Q: One glutamate on the bacterial ribonuclease P protein component sits among arginine, phenylalanine and aspartate side chains from an antibody Fv.

The target sequence is: MKPRFRITRAIDFKRVRHLGKTYTHPLAVLKIAQGEAENSRAGIITGKSIGNAVVRNRAKRRLRATLSKFLPFLIKPSDLLVIAREPINNATSVDLINAVKQLLNRAELIDSEDYDAGRPAS

The starting Fv is: VH: QITLKESGPTLVKPTQTLTLTCTFSGFSLSNSTISMSWIRQPPGKALEWLASIFFNGRKYYNPSLKSRLTVTKDTSKNQVVLTMTNMDPVDTATYYCARDEYRTFDYWGQGTLVTVSS VL: DIQMTQSPSSLSTSVGDRVTITCRASQDIYNDLAWYQQKPGKAPKLLIYDAKTLYSGVASRFSGSGSGTDFTFTISSLQPEDVATYFCQQGYQRPLTFGQGTKLEIK

Co-folded model of the target and the binder:
């Protein structure tokens, strides 16, 4: 995921974490808030409950790769925070794509029918 | 101060087309997290979601009524308009416009009763 | 379409009593549930969203719990002004759907 699409400032992480609307899934939790930049930005949290540093870095890499697939389909600019849950470690790539697709569709950040048909939002 | 108000006819004959206007103030549809929806409630019955429209013009309709509904917006006038064709007595209901954020309706108009009768 | 079923359909109880209303979804809706209050002749008012989160300005005697398919709405101590019909609503998928309502009355 390109650096311009990452949340980097601590104040932005705090804002989304505390004020963002929350969507839950067995593999991950999505928090969203109205974007403050022209493009959507995403942050990923892999807590110690996920595993050691190697395990956490793998989960982070998988989530970043998965989120990058959805960026062209985002309907509106938003700040996203994805919090990994431990079951992600045993999830297939297909399971992870489906989890993120569901979360983004529930949050009204994509239309899953447009994504499945390859129709980008803009 | 956020306000929503429905306006339009209160009596419609069967087969006629209903047009309702929602005029709102205190917010703008240019906010990327907000959409406007139409919801109806027949007397003594459950609420039924009809349609939603987003600031970018995306529209969603209840599939059971999709062929009869059109929702449009005029953001310069702070208005959303619902058109429902081929009205029938079973469509007699109070019609609400509501603001929603993430599919949760935090502000509602007072509603307008539309009676469909010969 | 997701059907939302409330129980009971009506309830009569006394001021100060604890009130419990349940809502069941026909499929997993995760935490995408809201609760509304509707007084006679008035529009609904949002009380609770995300299953458990109290909407701004709503009295603390109202609460929500549950996830998945089974949800509960509670009034910890019934007040006279709480006479109304209460609805759940799922936001998981379109069409957005409402429970049939629970009419709450005071004995």
């Amino acid at each position: 995921m390109k650096p311009r699409f990452r949340i980097t400032r601590a104040i932005d992480f705090k804002r989304v974490r505390h004020l963002g609307k929350t969507y839950t899934h067995p593999l991950a939790v999505l928090k969203i808030a109205q974007g403050e930049a022209e493009n959507s930005r995403a942050g990923i949290i892999t807590g110690k409950s996920i595993g050691n540093a190697v395990v956490r870095n793998r989960a982070k890499r998988r989530l970043r790769a998965t989120l990058s697939k959805f960026l062209p389909f985002l309907i509106k600019p938003s700040d996203l925070l994805v919090i990994a849950r431990e079951p992600i470690n045993n999830a297939t790539s297909v399971d992870l794509i489906n989890a993120v697709k569901q979360l983004l569709n529930r949050a009204e950040l994509i239309d899953s029918e447009d994504y499945d048909a390859g129709r980008p939002a803009s | 101060q956020i306000t929503l108000k429905e306006s339009g006819p209160t009596l419609v004959k069967p087969t006629q087309t209903l047009t309702l206007t929602c005029t709102f103030s205190g917010f703008s549809l240019s906010n990327s997290t907000i959409s406007m929806s139409w919801i109806r409630q027949p007397p003594g019955k459950a609420l039924e979601w009809l349609a939603s429209i987003f600031f970018n013009g995306r529209k969603y309709y209840n599939p059971s009524l999709k062929s009869r509904l059109t929702v449009t917006k005029d953001t310069s006038k702070n208005q959303v308009v619902l058109t429902m064709t081929n009205m029938d007595p079973v469509d007699t209901a109070t019609y609400y416009c509501a603001r929603d954020e993430y599919r949760t309706f935090d502000y509602w108009g007072q509603g307008t009763l539309v009676t469909v009768s010969s | 379409d997701i059907q939302m079923t409330q129980s009971p359909s009506s309830l009569s109880t006394s001021v100060g009593d604890r009130v419990t209303i349940t809502c069941r979804a026909s499929q997993d809706i995760y935490n995408d549930l809201a609760w509304y209050q509707q007084k006679p002749g008035k529009a609904p008012k949002l009380l609770i969203y995300d299953a458990k989160t109290l909407y701004s300005g709503v009295a603390s005697r109202f609460s929500g719990s549950g996830s998945g398919t089974d949800f509960t709405f509670t009034i910890s101590s019934l007040q006279p002004e709480d006479v109304a019909t209460y609805f759940c609503q799922q936001g998981y998928q379109r069409p957005l759907t409402f429970g049939q309502g629970t009419k709450l009355e005071i004995k």

How should I read the changes to this antibody?

A: All structures and binding outcomes here come from computation, not measurement. That glutamate is Glu108, and like every target residue it has no prefix. Antibody residues carry H: or L: for the heavy or light chain, numbered sequentially along each. Every design is made from, and compared with, the best so far, called the template.

Q: What does H:S32P do?

A: H:Ser32, in CDR-H1, makes a backbone hydrogen bond to Lys76. With proline, the design is predicted to bind more tightly, and it becomes the template. The ring rests against Lys76 in place of that bond, and it may also steady the loop by restricting the backbone.

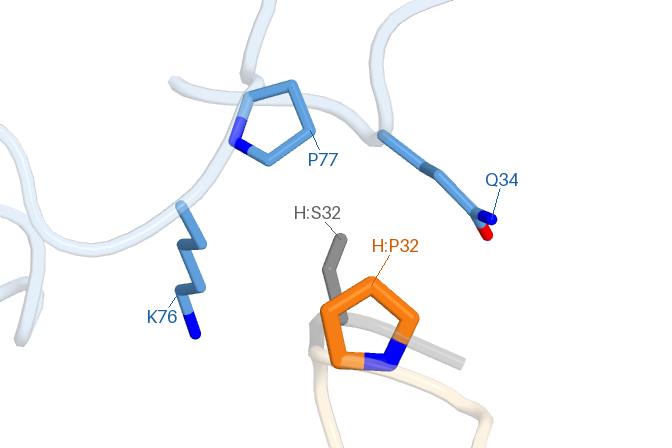
H:S32P beside Gln34, Lys76 and Pro77, with the old side chain gray, the new one orange and target residues blue. Here and below, any dashes link polar atoms that lie close in one sampled model; a bond that most other predictions lack is treated as absent in the text.

Q: How about H:R58Y + L:Y92W?

A: H:Arg58 in CDR-H2 touches Ile75 and forms salt bridges with Asp111 and Asp114. L:Tyr92 in CDR-L3 lies against Gln102 and Arg106, hydrogen bonding to the former. The pair is predicted to impair binding severely. No reliable pose emerges, so lost charge pairing and a poorly fitting indole are only possible explanations.

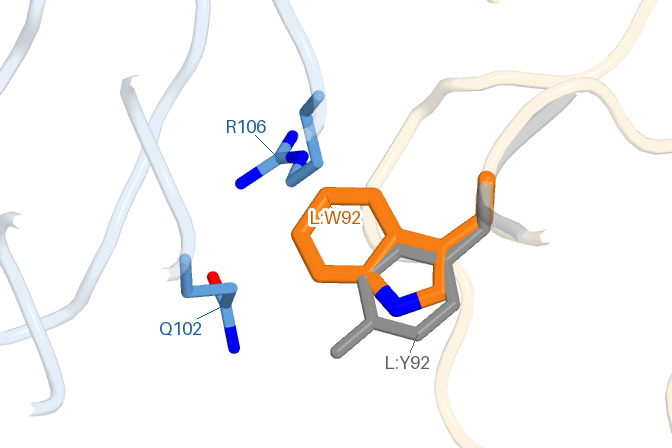
L:Y92W overlaid on the template's pose, with Gln102 and Arg106.

Q: And H:R103K + L:D32Y?

A: H:Arg103 in CDR-H3 lies against Glu108, forms a salt bridge with it and hydrogen bonds to the Asn105 backbone. L:Asp32 in CDR-L1 pairs with Arg106. This design is predicted to bind far more weakly and cannot be placed with confidence. Lysine keeps the charge but lacks arginine's hydrogen bonding geometry, while tyrosine gives up a charge. Either could be responsible.

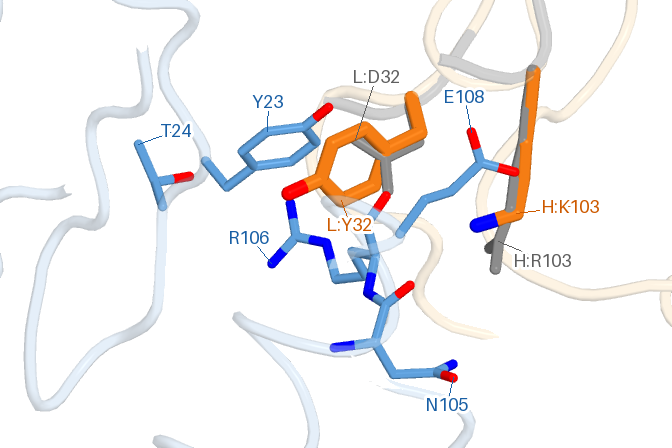
H:R103K + L:D32Y overlaid on the template's pose, with Tyr23, Asn105, Arg106 and Glu108.

Q: What happens with H:R103S alone?

A: It replaces the same arginine that holds Glu108 and the Asn105 backbone, and it is predicted to impair binding greatly. There is no dependable pose, but the single change shows that this position matters. Serine is probably too short for those contacts, and it has no charge to offer Glu108.

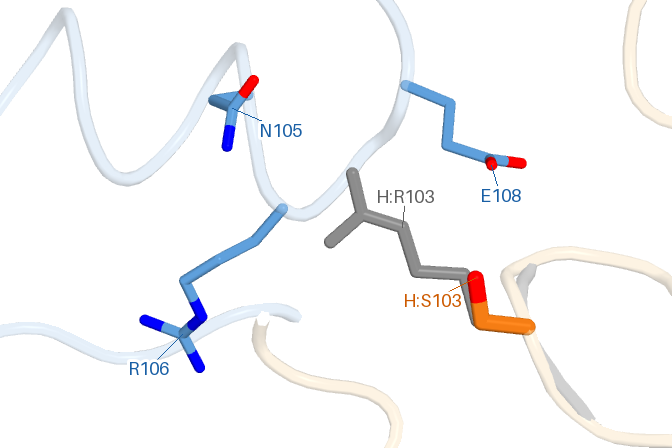
H:R103S overlaid on the template's pose, with Asn105, Arg106 and Glu108.

Q: How does H:F54K + H:T104E fare?

A: H:Phe54 in CDR-H2 rests against Glu108, while H:Thr104 in CDR-H3 has no lasting target contact. Together the changes are predicted to improve binding, and both enter the template. H:Lys54 forms a salt bridge with Glu108, and H:Glu104 with Lys21. Elsewhere, L:Tyr30 gains contact with Pro26, while H:Phe55 leaves Lys76 and H:Arg58 leaves Ile75. Better charge matching is the likely reason, though neither change can be credited separately.

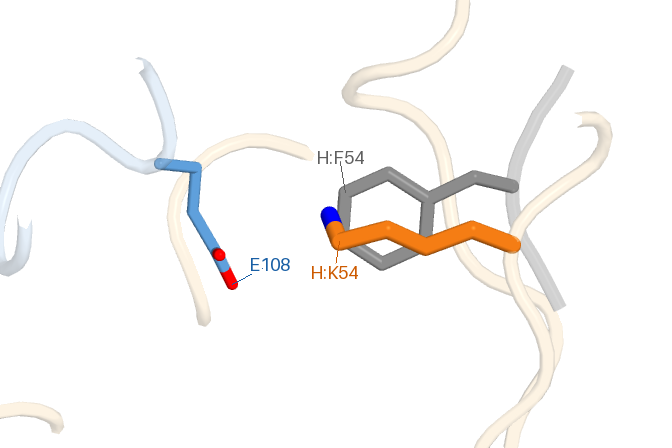
H:F54K beside Glu108.

Q: What about H:P32M + L:D50Y?

A: H:Pro32 now touches Ile75 and Lys76. L:Asp50 in CDR-L2 pairs with Lys21 and hydrogen bonds to the Thr22 backbone. The design is predicted to bind much more weakly. Methionine contacts Lys76 and Pro77, and tyrosine lies against Lys21 and Tyr23, hydrogen bonding to the latter. These contacts apparently cannot make up for the lost salt bridge, the lost proline stiffness, or both.

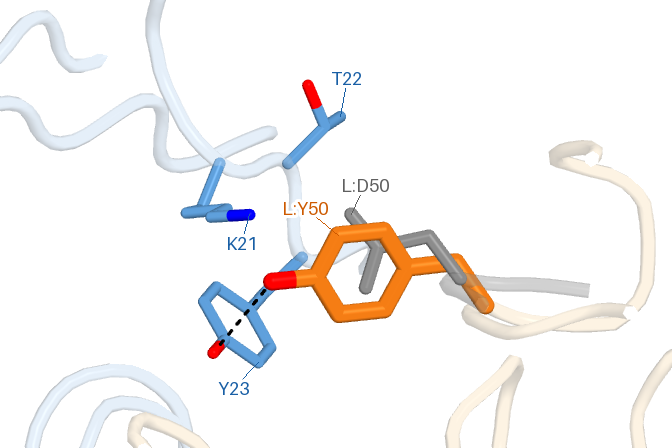
L:D50Y with Lys21, Thr22 and Tyr23.

Q: What does H:T33W do?

A: H:Thr33 in CDR-H1 touches Lys76. Predicted binding is about the same, so the template keeps threonine. Tryptophan reaches Gln34, Lys76, Ser78 and Leu109, but the pose shifts, and H:Arg58 replaces H:Tyr60 in packing against Asp111. The rearrangement may offset the added surface.

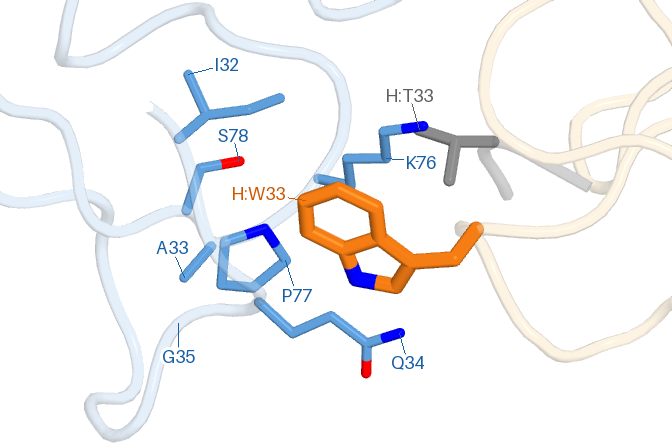
H:T33W with Ile32 through Gly35 and Lys76 through Ser78.

Q: And H:N56G?

A: H:Asn56 in CDR-H2 only grazes Ile75 and Ala121. The change leaves predicted binding essentially level and is not kept. Glycine just brushes Ser122, and H:Tyr60 loses its packing against Asp111. This edge position seems to contribute little with either residue.

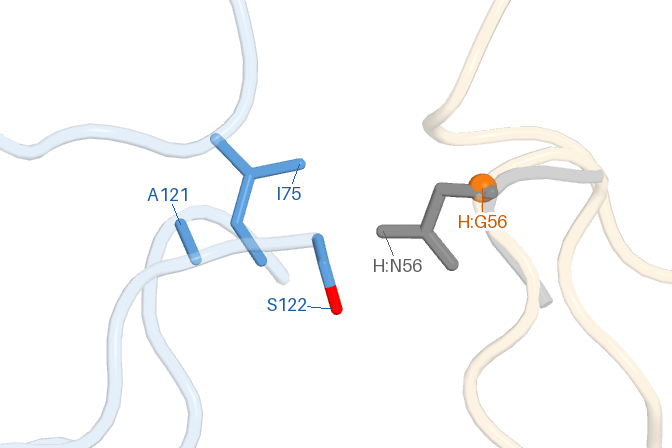
H:N56G with Ile75, Ala121 and Ser122.

Q: What comes of H:Y102F + L:Y30D?

A: H:Tyr102 in CDR-H3 sits against Lys21, Ile32 and Ala107. L:Tyr30 in CDR-L1 covers His25, Pro26, Gln102 and Arg106, and hydrogen bonds to Gln102. The combination is predicted to impair binding sharply, leaving no trustworthy pose. One change removes a hydroxyl and the other swaps a broad ring for a short acid, and their effects cannot be separated.

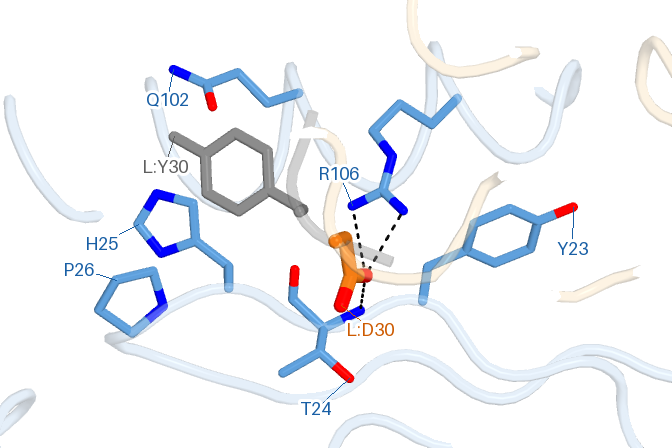
L:Y30D with His25, Pro26, Gln102 and Arg106.

Q: How about H:Y102E by itself?

A: This replaces the ring lying against Lys21, Ile32 and Ala107. The Fv is predicted to bind far more weakly, and its placement is uncertain. Although Lys21 offers a positive charge, glutamate probably suits the nonpolar Ile32 and Ala107 poorly, and nearby Glu108 may repel it.

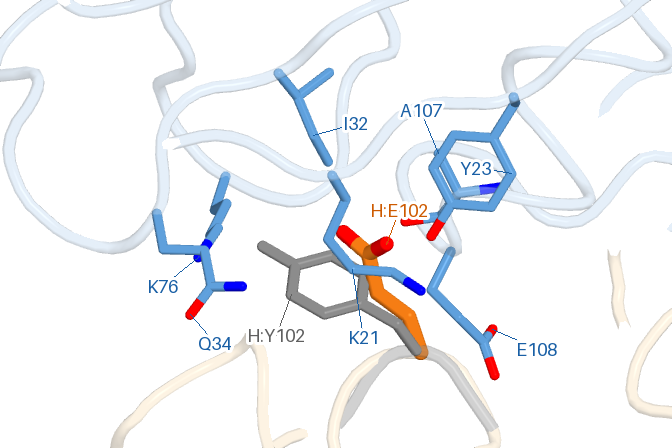
H:Y102E overlaid on the template's pose, with Lys21, Ile32, Ala107 and Glu108.

Q: What happens with H:T33W + H:D100T?

A: H:Thr33 touches Lys76, and H:Asp100 in CDR-H3 sits close to the similarly charged Glu108. This design is predicted to bind more tightly and becomes the template. Tryptophan spreads over Ile32, Ala33, Gln34, Lys76 and Ser78, and hydrogen bonds to the Pro77 backbone. H:Thr100 has no stable target contact, but neighboring H:Glu101 gains hydrogen bonds to Gln34 and Lys76, and L:Asp32 settles against Tyr23.

Since tryptophan alone makes little difference on the same template, H:D100T matters here, plausibly by relieving repulsion. Whether it would help without tryptophan is unknown.

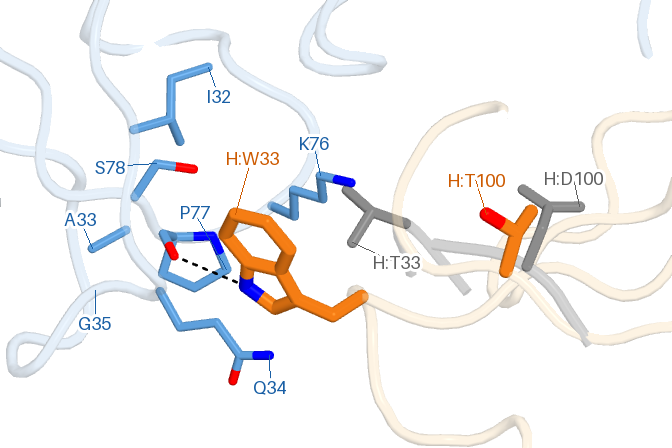
H:T33W + H:D100T with Ile32 through Gly35 and Lys76 through Ser78.

Q: And H:K59D + H:Y60K?

A: In CDR-H2, H:Lys59 makes no consistent target contact, and H:Tyr60 hydrogen bonds to Asp111. Binding is predicted to stay much the same, and the template stands. H:Lys60 forms salt bridges with Asp111 and Glu113, while H:Arg58 comes near the positive Arg119. That repulsion, or the cost of stripping water from charged groups, may cancel the gain.

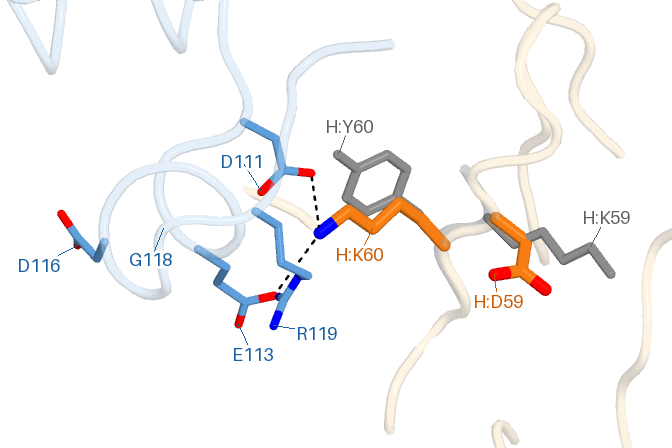
H:K59D + H:Y60K with Asp111, Glu113, Asp116 and Arg119.

Q: How does H:W33L + H:E104T fare?

A: H:Trp33 spans Ile32 through Gln34 and Lys76 through Ser78, and H:Glu104 pairs with Lys21. Replacing both is predicted to impair binding heavily. Leucine touches only Lys76, and threonine finds no steady partner. H:Lys54 also loses its bridge to Glu108, and H:Glu101 its hydrogen bonds, suggesting that one or both original residues help support the wider interface.

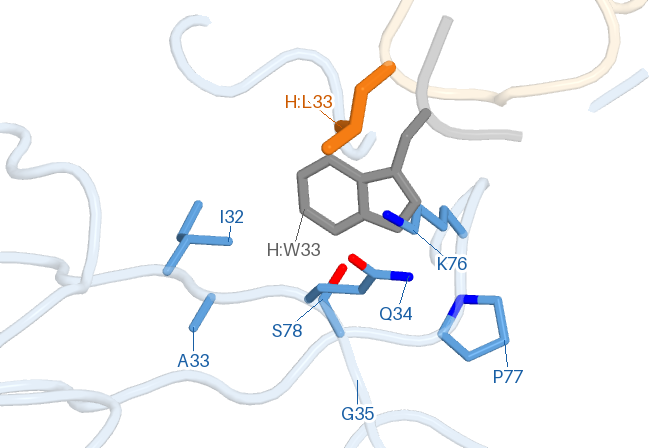
H:W33L with Ile32 through Gly35 and Lys76 through Ser78.

Q: What about L:D32E + L:R94Y?

A: L:Asp32 touches Tyr23 and pairs with Arg106, while L:Arg94 in CDR-L3 pairs with Glu108. The design is predicted to bind more weakly. Glutamate preserves the bridge to Arg106, but tyrosine offers Glu108 only a hydrogen bond. H:Trp33 and H:Glu101 lose hydrogen bonds too. The missing positive charge is a plausible cause, though the longer acid could also disturb the fit.

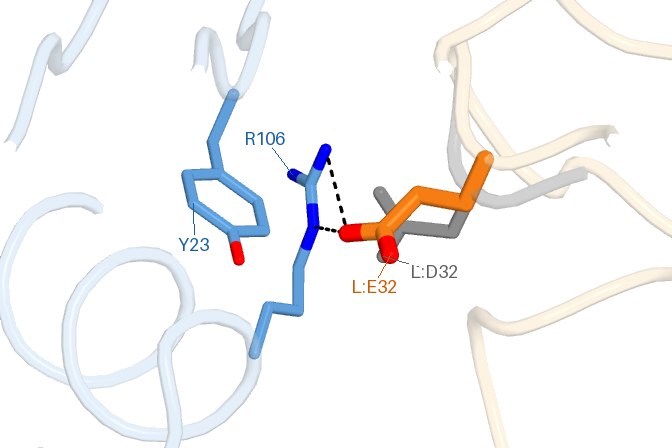
L:D32E with Tyr23 and Arg106.

Q: What does H:E101N + L:Y30L do?

A: H:Glu101 in CDR-H3 hydrogen bonds to Gln34 and, through its backbone, to Lys76. L:Tyr30 covers His25, Pro26, Gln102 and Arg106. Predicted binding hardly moves, so neither change is kept. Asparagine retains only the backbone bond, leucine touches only Arg106, and H:Asn56 gains a hydrogen bond to Asp111. The contacts do not readily explain why these losses are tolerated.

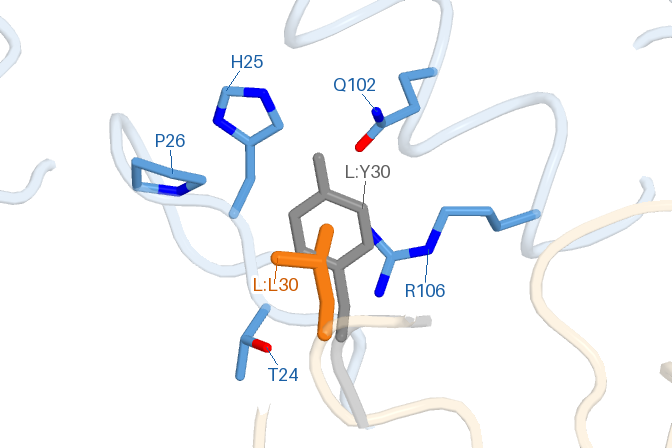
L:Y30L with His25, Pro26, Gln102 and Arg106.

Q: Which design is best overall?

A: It is H:S32P + H:T33W + H:F54K + H:D100T + H:T104E, which has a confidently modelled interface and is predicted to bind far more tightly than the starting Fv.

Its sequence is: VH: QITLKESGPTLVKPTQTLTLTCTFSGFSLSNPWISMSWIRQPPGKALEWLASIKFNGRKYYNPSLKSRLTVTKDTSKNQVVLTMTNMDPVDTATYYCARTEYREFDYWGQGTLVTVSS VL: DIQMTQSPSSLSTSVGDRVTITCRASQDIYNDLAWYQQKPGKAPKLLIYDAKTLYSGVASRFSGSGSGTDFTFTISSLQPEDVATYFCQQGYQRPLTFGQGTKLEIK

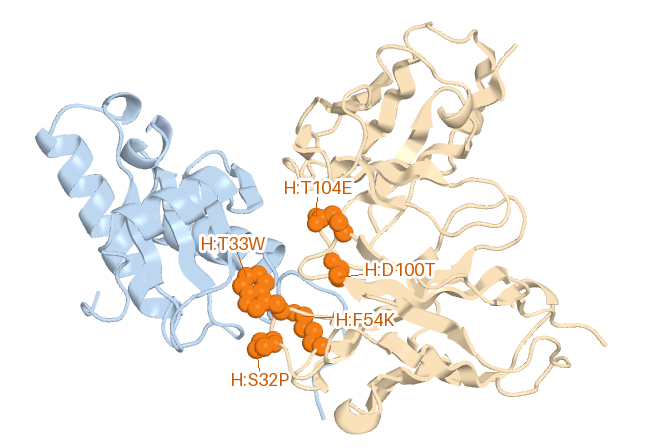
The whole final complex, with the target pale blue, the binder pale orange and side chains that differ from the start as orange spheres.

Q: What does this target want from a binder?

A: The predictions favor matched charges. Glu108 is best met by positive side chains, here H:Arg103, H:Lys54 and L:Arg94, with neutral H:Thr100 replacing a nearby acid. Lys21 takes the acids H:Glu104 and L:Asp50, and Arg106 takes L:Asp32. For packing, they favor H:Pro32 against Lys76, H:Tyr102 against Lys21 and Ala107, and H:Trp33 when accompanied by H:Thr100. H:Arg58 at Asp111 and L:Tyr92 at Gln102 also appear worth keeping. The evidence is most direct for H:Pro32, H:Tyr102 and H:Arg103, since the rest comes from paired changes.

The predictions argue against a small neutral residue in place of H:Arg103, an acid in place of H:Tyr102, and combinations that trade salt bridges for tyrosines. They show no clear reward for the added salt bridges at the Asp111 and Glu113 edge.